# Swapping side chains in a minibinder against HyaE

The site on hydrogenase-1 expression protein HyaE from Terasakiella mixes charged side chains with exposed nonpolar ones, spread over helices and a loop. That poses a chemical problem: covering nonpolar surface is generally favorable, but taking water away from the charges beside it has a cost.

Target sequence: MFSPLLESVIEREKMPVVDEAALEAFCAENDMVALLVAGDYKRVSTVNDLAVILPELVKEFKGAFAPCVASRDQEALFQGKYGFVLLPTLVFLKGNEVLGTLSGVHDWTDFISQIKEIITPAQKTDAAE

Starting minibinder, 64 residues: DDEDEDRRERKKELIDRLLEIRKKLEEEAEDDGGDGEVMKELKKKYLKALEELEEFRREEEEED

Folding the sequences together gives this model.
């Protein structure tokens, strides 16, 4: 069960709620994906903050990644698959490859900086320097 | 870069304020179970911060 706030954001933004198979299909349809693994909002209230921030991050990066939300029963699977423990977490994916994860909430500038590091392959692809 | 930079600063301020209030809400909920007068005030501040961010979001969409 998602928080009321996250549910309203999902509906407003038309974000898919995905299990593993749906995520693979979503990654096939989009160049880059940001998967929100929310957690139990009654224990991890920062999920509400990330719920309102994620659409703003998508706008800030001009739609470079498409947002989706892990169904609640799939969260443990994704934690094991992508190797993160803390919730909430954003998992950034390109073509079913994990680019990185970003756990917890951060101030806005920190979010931007860390996401840039995760999704921008400049140092990884230009090792020929 | 001009008005876009001002808009980014405004967004940053709104989000940082929301997160600051969220941290206080979590701290208060752990301390006392969430029924105190401080919790009520924090929830009001949080809701107001959400409304401000929502207004900002709507204004951005009107530009399109």
């Amino acid at each position: 069960m998602f928080s009321p706030l996250l549910e309203s954001v999902i509906e407003r933004e038309k974000m898919p709620v995905v299990d593993e198979a749906a995520l693979e299909a979503f990654c096939a349809e989009n160049d880059m994906v940001a998967l929100l693994v929310a957690g139990d909002y009654k224990r991890v209230s920062t999920v509400n903050d990330l719920a309102v921030i994620l659409p703003e991050l998508v706008k800030e990066f001009k739609g470079a990644f498409a947002p989706c939300v892990a169904s609640r029963d799939q969260e443990a699977l994704f934690q094991g698959k992508y190797g993160f423990v803390l919730l909430p977490t954003l998992v950034f994916l390109k073509g079913n490859e994990v680019l990185g994860t970003l756990s917890g909430v951060h101030d806005w500038t920190d979010f931007i900086s860390q996401i840039k590091e995760i999704i921008t392959p400049a140092q990884k692809t230009d090792a020929a320097e | 870069d001009d008005e876009d930079e001002d808009r980014r600063e405004r967004k940053k301020e709104l989000i940082d304020r929301l997160l600051e209030i969220r941290k206080k809400l979590e701290e208060e909920a752990e301390d006392d179970g969430g029924d105190g007068e401080v919790m009520k005030e924090l929830k009001k501040k949080y809701l107001k911060a959400l409304e401000e961010l929502e207004e900002f979001r709507r204004e951005e969409e009107e530009e399109d």

Every structure and outcome here is a computational model's judgment of the interface, and none is measured. Each variant is made from the running best and compared with it. Swaps are always in the binder, and target residues are labeled as such.

## Variant 1: p.Lys11Arg

Lys11, in the binder's first helix, becomes arginine. Its original contacts are unknown because the model cannot place the starting design reliably. The swap is predicted to improve binding and gives the new running best. Arg11 lies against target Glu56 and Trp108, forming a salt bridge with the glutamate. Its flat, charged guanidinium group probably suits a spot where an acid adjoins an aromatic ring.

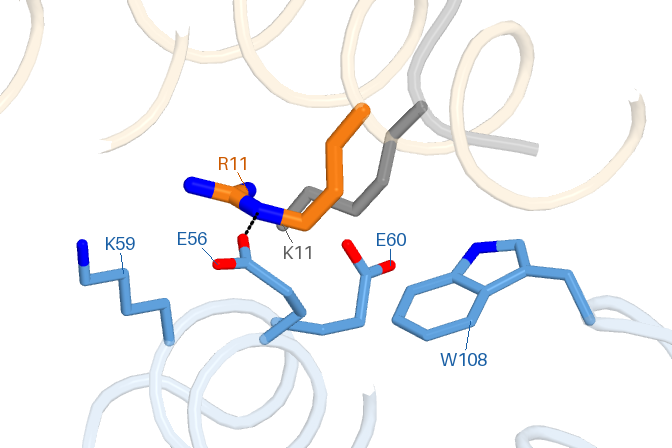
The p.Lys11Arg swap, with the old side chain gray, the new one orange, and target Glu56, Lys59, Glu60 and Trp108 blue. The close-ups each come from a single predicted structure, whose polar contacts are dashed; some don't hold up in repeat predictions, and the text doesn't count them.

## Variant 2: p.Ile15Val

One turn along, Ile15 touches target Ile53, Glu56 and Trp108. Shortening it to valine is predicted to be tolerated, with no gain, so isoleucine stays. Val15 loses target Glu56 but keeps both nonpolar partners, while binder Asp16 gains a hydrogen bond to the backbone of target Trp108 and binder Leu19 reaches target Val105. These changes may offset one another.

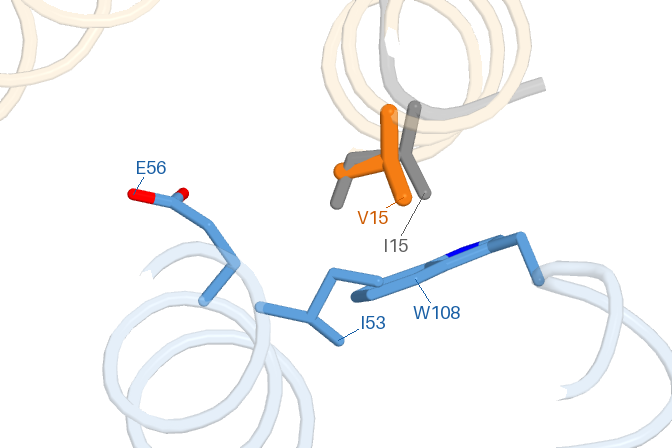
The p.Ile15Val swap beside target Ile53, Glu56 and Trp108.

## Variant 3: p.Arg58Asp

This swap reverses the charge of Arg58, a second-helix residue with no lasting target contact. Predicted affinity is about the same, and the running best stands. Asp58 finds no partner either, which likely explains the indifference. Elsewhere, binder Arg57 gains a salt bridge to target Glu56, while binder Glu26 approaches the like-charged target Asp49.

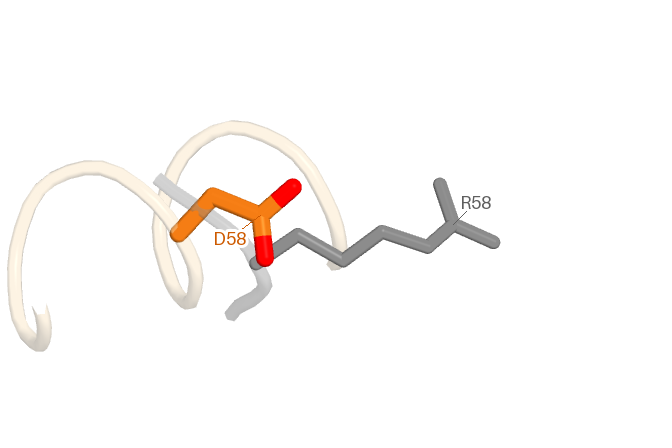
The p.Arg58Asp swap, with no target residue near enough to draw.

## Variant 4: p.Asp4Tyr, p.Arg22Glu and p.Arg57Asn

In the first helix, Asp4 forms a salt bridge with target Lys62, and Arg22 forms one with target Asp49. In the second, Arg57 rests against target Arg12 despite their shared charge. Swapping all three is predicted to impair binding severely, and the variant is dropped. The model finds no dependable placement for it. Glu22 would face an acid with an acid, a plausible cause that cannot be separated from the other swaps.

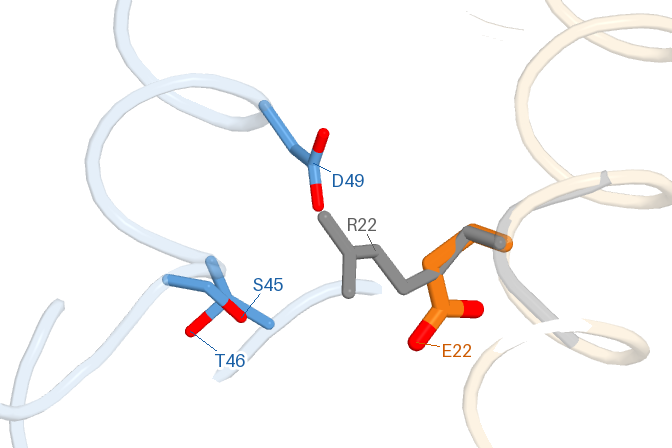
The p.Arg22Glu swap overlaid on the earlier design's pose, near target Ser45, Thr46 and Asp49.

## Variant 5: p.Tyr46Arg

Arginine replaces Tyr46, which hydrogen-bonds to target Asp49 from the second helix. The variant is less likely to bind, by the model, and tyrosine stays. The binding arrangement becomes too uncertain to assign contacts. Although arginine could pair with an aspartate, it may fit this space poorly or crowd the positive charge of binder Arg22, which already engages that acid.

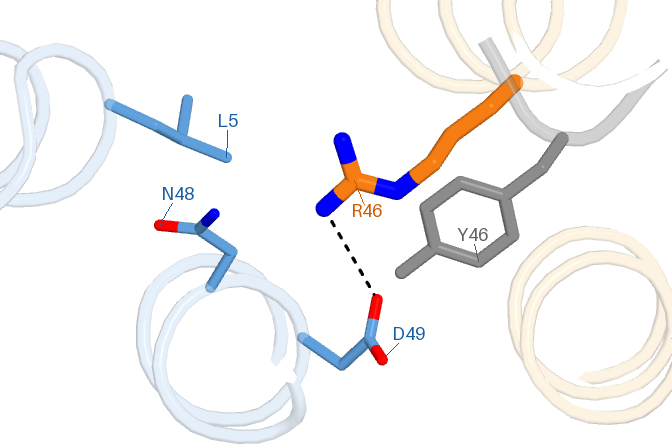
The p.Tyr46Arg swap with target Leu5, Asn48 and Asp49.

## Variant 6: p.Glu60Lys

Binder Glu60, late in the second helix, pairs with target Lys59 but also sits near the acidic target Glu56. Swapping it for lysine is predicted to be advantageous and is carried forward. Lys60 has no steady partner, so relief of repulsion may be the benefit. In the first helix, Asp16 gains a hydrogen bond to the backbone of target Trp108, Leu19 meets target Val105 and Arg22 meets target Ser45, while Asp4 loses its salt bridge.

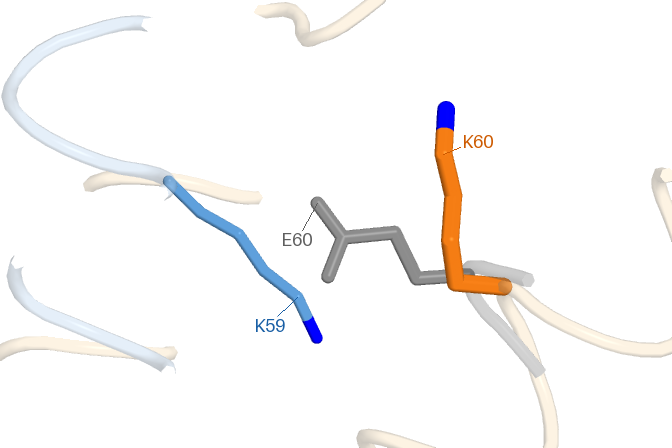
The p.Glu60Lys swap next to target Lys59.

## Variant 7: p.Arg11Trp, p.Leu53Trp and p.Glu54Lys

Arg11 now bridges to target Glu56 and Glu60 while touching target Trp108. On the second helix, Leu53 contacts target Val52, and Glu54 pairs with target Arg12. With the three swaps, predicted affinity is far lower, and none is kept. No reliable complex emerges. Lost salt bridges, two bulky rings and a lysine facing an arginine could each contribute.

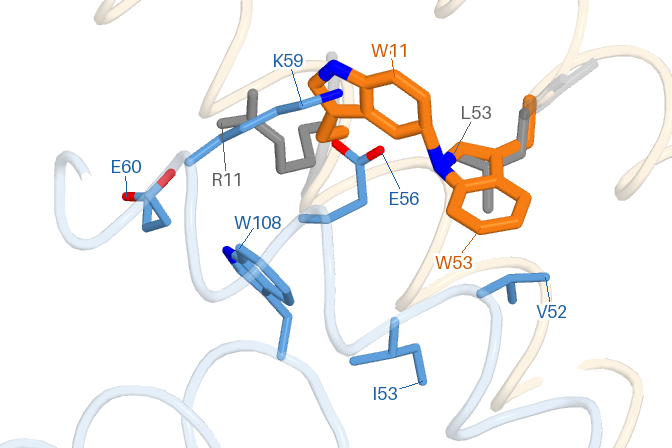
The p.Arg11Trp and p.Leu53Trp swaps overlaid on the earlier pose, with target Val52, Glu56, Glu60 and Trp108.

## Variant 8: p.Lys12Pro, p.Arg22His and p.Glu54Asn

Lys12 leans on target Trp108 from the first helix. Arg22 engages target Ser45, Thr46 and Asp49, and Glu54 still pairs with target Arg12. The combined swaps are predicted to be highly damaging and are discarded. The model cannot settle on a binding mode. Proline may disrupt the helix, and the other swaps probably remove salt bridges, but their shares of the loss are unknown.

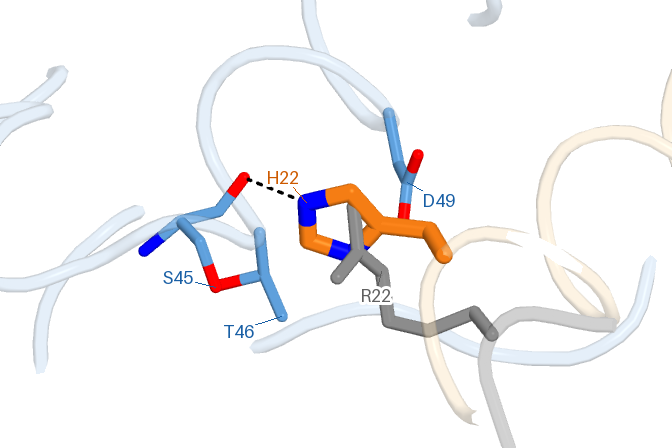
The p.Arg22His swap beside target Ser45, Thr46 and Asp49.

## Variant 9: p.Leu19Ile

Leu19, in the first helix, touches target Asp49, Ile53, Val105 and Asp107. With its isomer isoleucine, predicted affinity is higher, and this becomes the running best. Ile19 contacts target Ile53, Val105 and His106. Binder Arg22 gains a hydrogen bond to the backbone of target Ser45, while binder Arg8 loses one to the backbone of target Glu60. Branching closer to the main chain may fit this nonpolar patch better.

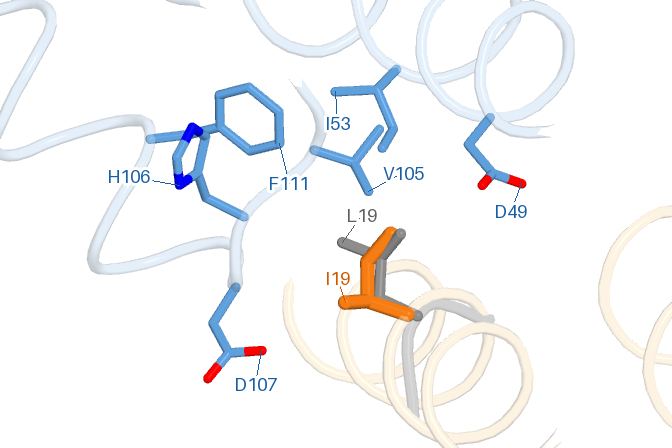
The p.Leu19Ile swap among target Asp49, Ile53, Val105, His106 and Asp107.

## Variant 10: p.Asp2Trp, p.Leu50His and p.Leu53Ile

Asp2, at the start of the first helix, only grazes target Lys62. In the second helix, Leu50 contacts target Leu5 and Val52, and Leu53 shares that valine. Together the swaps are predicted to improve binding, and all are carried forward.

Trp2 remains peripheral, binder His50 and Ile53 both touch target Val52, and His50 adds a hydrogen bond to target Asp49. Binder Leu18 takes over from Arg22 in packing against that aspartate. The new hydrogen bond is an appealing explanation, but no variant isolates it.

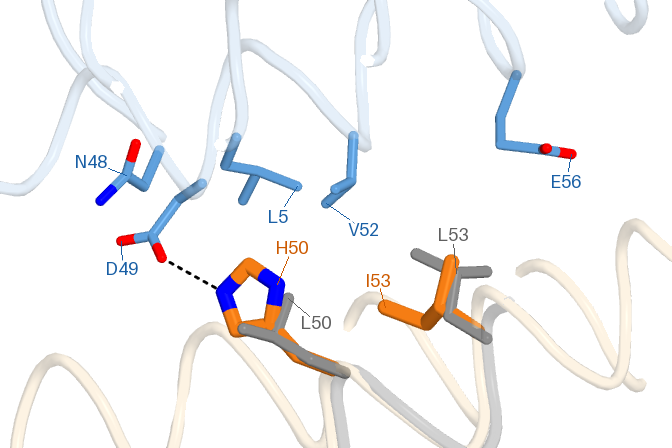
The p.Leu50His and p.Leu53Ile swaps with target Leu5, Asp49 and Val52.

## Variant 11: p.Arg22Gln, p.Tyr46Lys and p.His50Leu

All three outgoing residues engage target Asp49, Arg22 by a salt bridge and the others by hydrogen bonds. Arg22 also holds target Ser45 and Thr46. The swaps leave predicted affinity essentially level, and the running best is unchanged.

Gln22 keeps a hydrogen bond to target Ser45, Lys46 supplies a salt bridge to target Asp49, and Leu50 covers target Leu5, Asn48 and Val52. The positive charge seems able to move between helices. Unlike the earlier Arg46, Lys46 has no Arg22 to compete with.

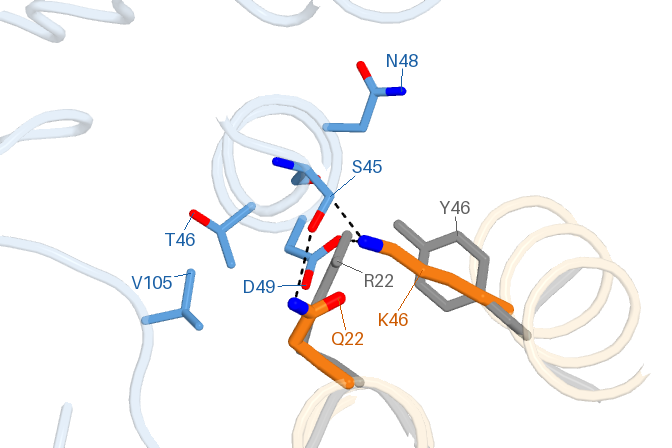
The p.Arg22Gln and p.Tyr46Lys swaps around target Ser45, Thr46 and Asp49.

## Variant 12: p.Arg11Trp, p.Leu18Ile and p.Phe56Met

Arg11 holds its salt bridges to target Glu56 and Glu60, Leu18 rests on target Asp49, and Phe56 brushes target Glu56 from the second helix. The swapped variant is far less likely to bind, by the model, and is set aside. Its position on the target is unresolved. Both variants containing Trp11 fare badly, suggesting that the charge matters there, though neither tests that swap alone.

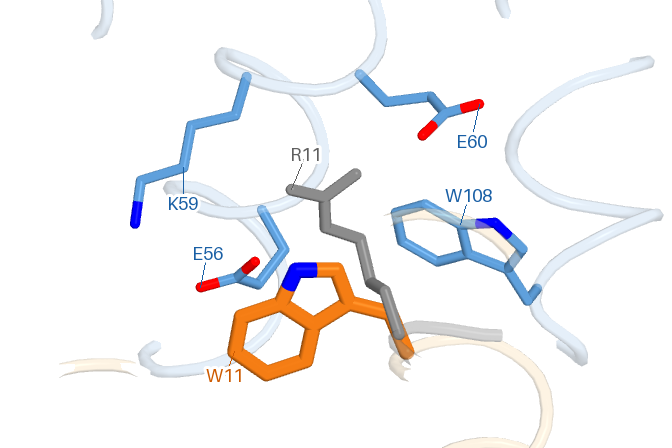
The p.Arg11Trp swap superimposed on the earlier pose, with target Glu56, Lys59, Glu60 and Trp108.

## Variant 13: p.Lys60Glu

Lys60, still without a regular target partner, reverts to glutamate. The swap is predicted to impair binding, so lysine stays. Binder Glu60 regains its salt bridge with target Lys59 and again approaches target Glu56. As in variant 6, the repulsion appears to outweigh the pairing in this setting.

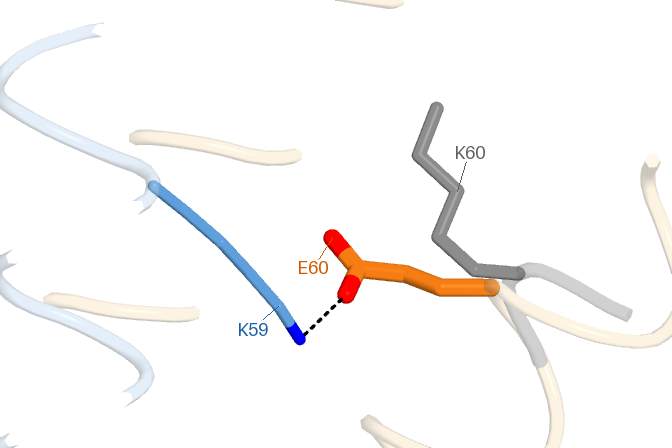
The p.Lys60Glu swap next to target Lys59.

## Variant 14: p.Arg57Ile

Isoleucine replaces Arg57, which lies against the similarly charged target Arg12. Predicted affinity is lower, and arginine is retained. Ile57 touches target Arg12 and Glu56, and binder Lys23 gains a salt bridge to target Asp107. These apparently favorable contacts do not explain the result.

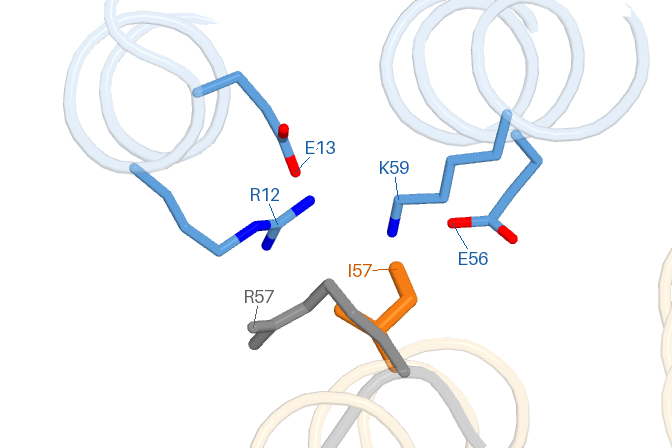
The p.Arg57Ile swap among target Arg12, Glu13, Glu56 and Lys59.

## Variant 15: p.Glu30Ala, p.Glu54Leu and p.Lys60Glu

Glu30 in the first helix and Glu54 and Lys60 in the second have no persistent target contacts at this stage. Swapping them together is predicted to be advantageous, and all three swaps enter the running best.

Leu54 packs against target Val52, and its backbone hydrogen-bonds to target Arg12. Ala30 has no steady partner, and binder Glu60 again lies near target Glu56. Binder Arg11, His50 and Phe56 gain contacts with target Lys59, Leu5 and Glu56, respectively, while binder Arg57 leaves target Arg12. Since p.Lys60Glu alone is unfavorable, the other swaps probably compensate, perhaps through Leu54's packing, though that is not tested separately.

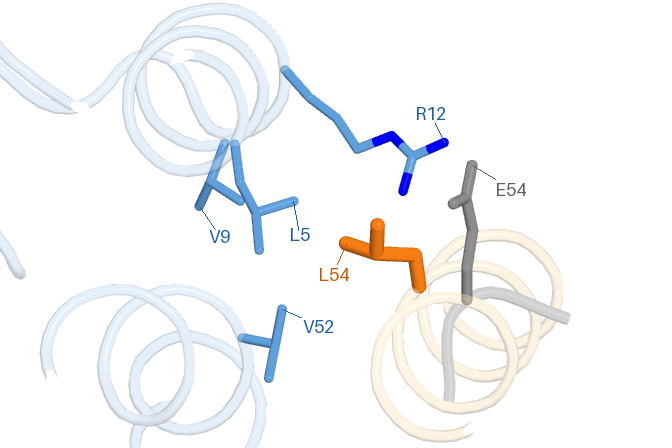
The p.Glu54Leu swap with target Leu5, Val9, Arg12 and Val52.

## Variant 16: p.Lys12Glu, p.Arg22Met and p.Leu54Gln

Lys12 touches target Trp108, Arg22 engages target Ser45, Thr46 and Asp49, and Leu54 contacts target Val52 and Arg12. Replacing them is predicted to be severely damaging, and the running best stands. The model offers no trustworthy arrangement. Methionine cannot reproduce arginine's salt bridge, glutamine is less suited to nonpolar packing, and glutamate adds negative charge near an acidic surface, so any of them may contribute.

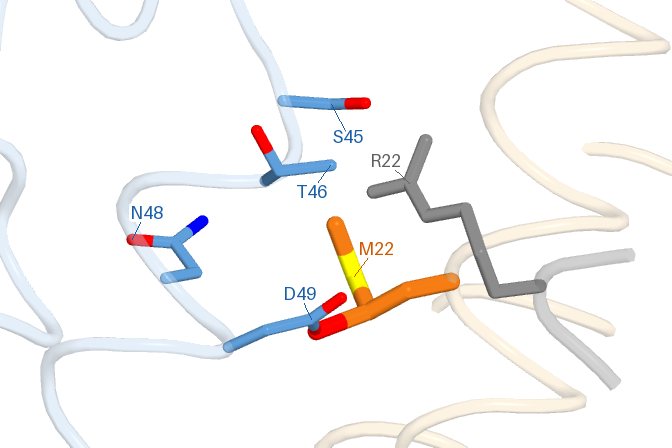
The p.Arg22Met swap beside target Ser45, Thr46, Asn48 and Asp49.

## The resulting design

Variant 15 is the overall best, with far higher predicted affinity than the start and a confidently modelled interface. It carries p.Asp2Trp, p.Lys11Arg, p.Leu19Ile, p.Glu30Ala, p.Leu50His, p.Leu53Ile and p.Glu54Leu, with position 60 back at its original glutamate.

Final sequence: DWEDEDRRERRKELIDRLIEIRKKLEEEAADDGGDGEVMKELKKKYLKAHEEILEFRREEEEED

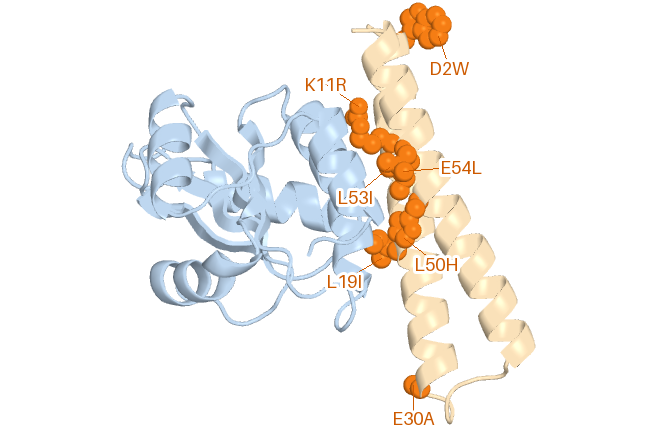
The final complex, with the target pale blue, the binder pale orange, and side chains that differ from the start as orange spheres.

## What this target wants

On the binder's first helix, the predictions favor arginine at position 11, pairing with target Glu56 and Glu60 beside Trp108. Branched nonpolar residues follow: isoleucine or valine at 15 against target Ile53 and Trp108, and isoleucine at 19 against the target loop around Val105.

Around target Asp49, they favor a positive charge supported by hydrogen bonds, here from binder Arg22, Tyr46 and His50. Lys46 with Gln22 and Leu50 is a comparable alternative. On the second helix, aliphatic residues at 53 and 54 cover target Val52, and arginine is preferred over isoleucine at 57, where it ends up paired with target Glu13.

The predictions argue against leaving target Asp49 without a positive partner, or adding Arg46 alongside Arg22. Tryptophan at 11 and proline within the first helix also look risky, although both appear only in combinations. At binder position 60, lysine is favored over glutamate in both direct comparisons, so even the best design may carry a residue that does not help it.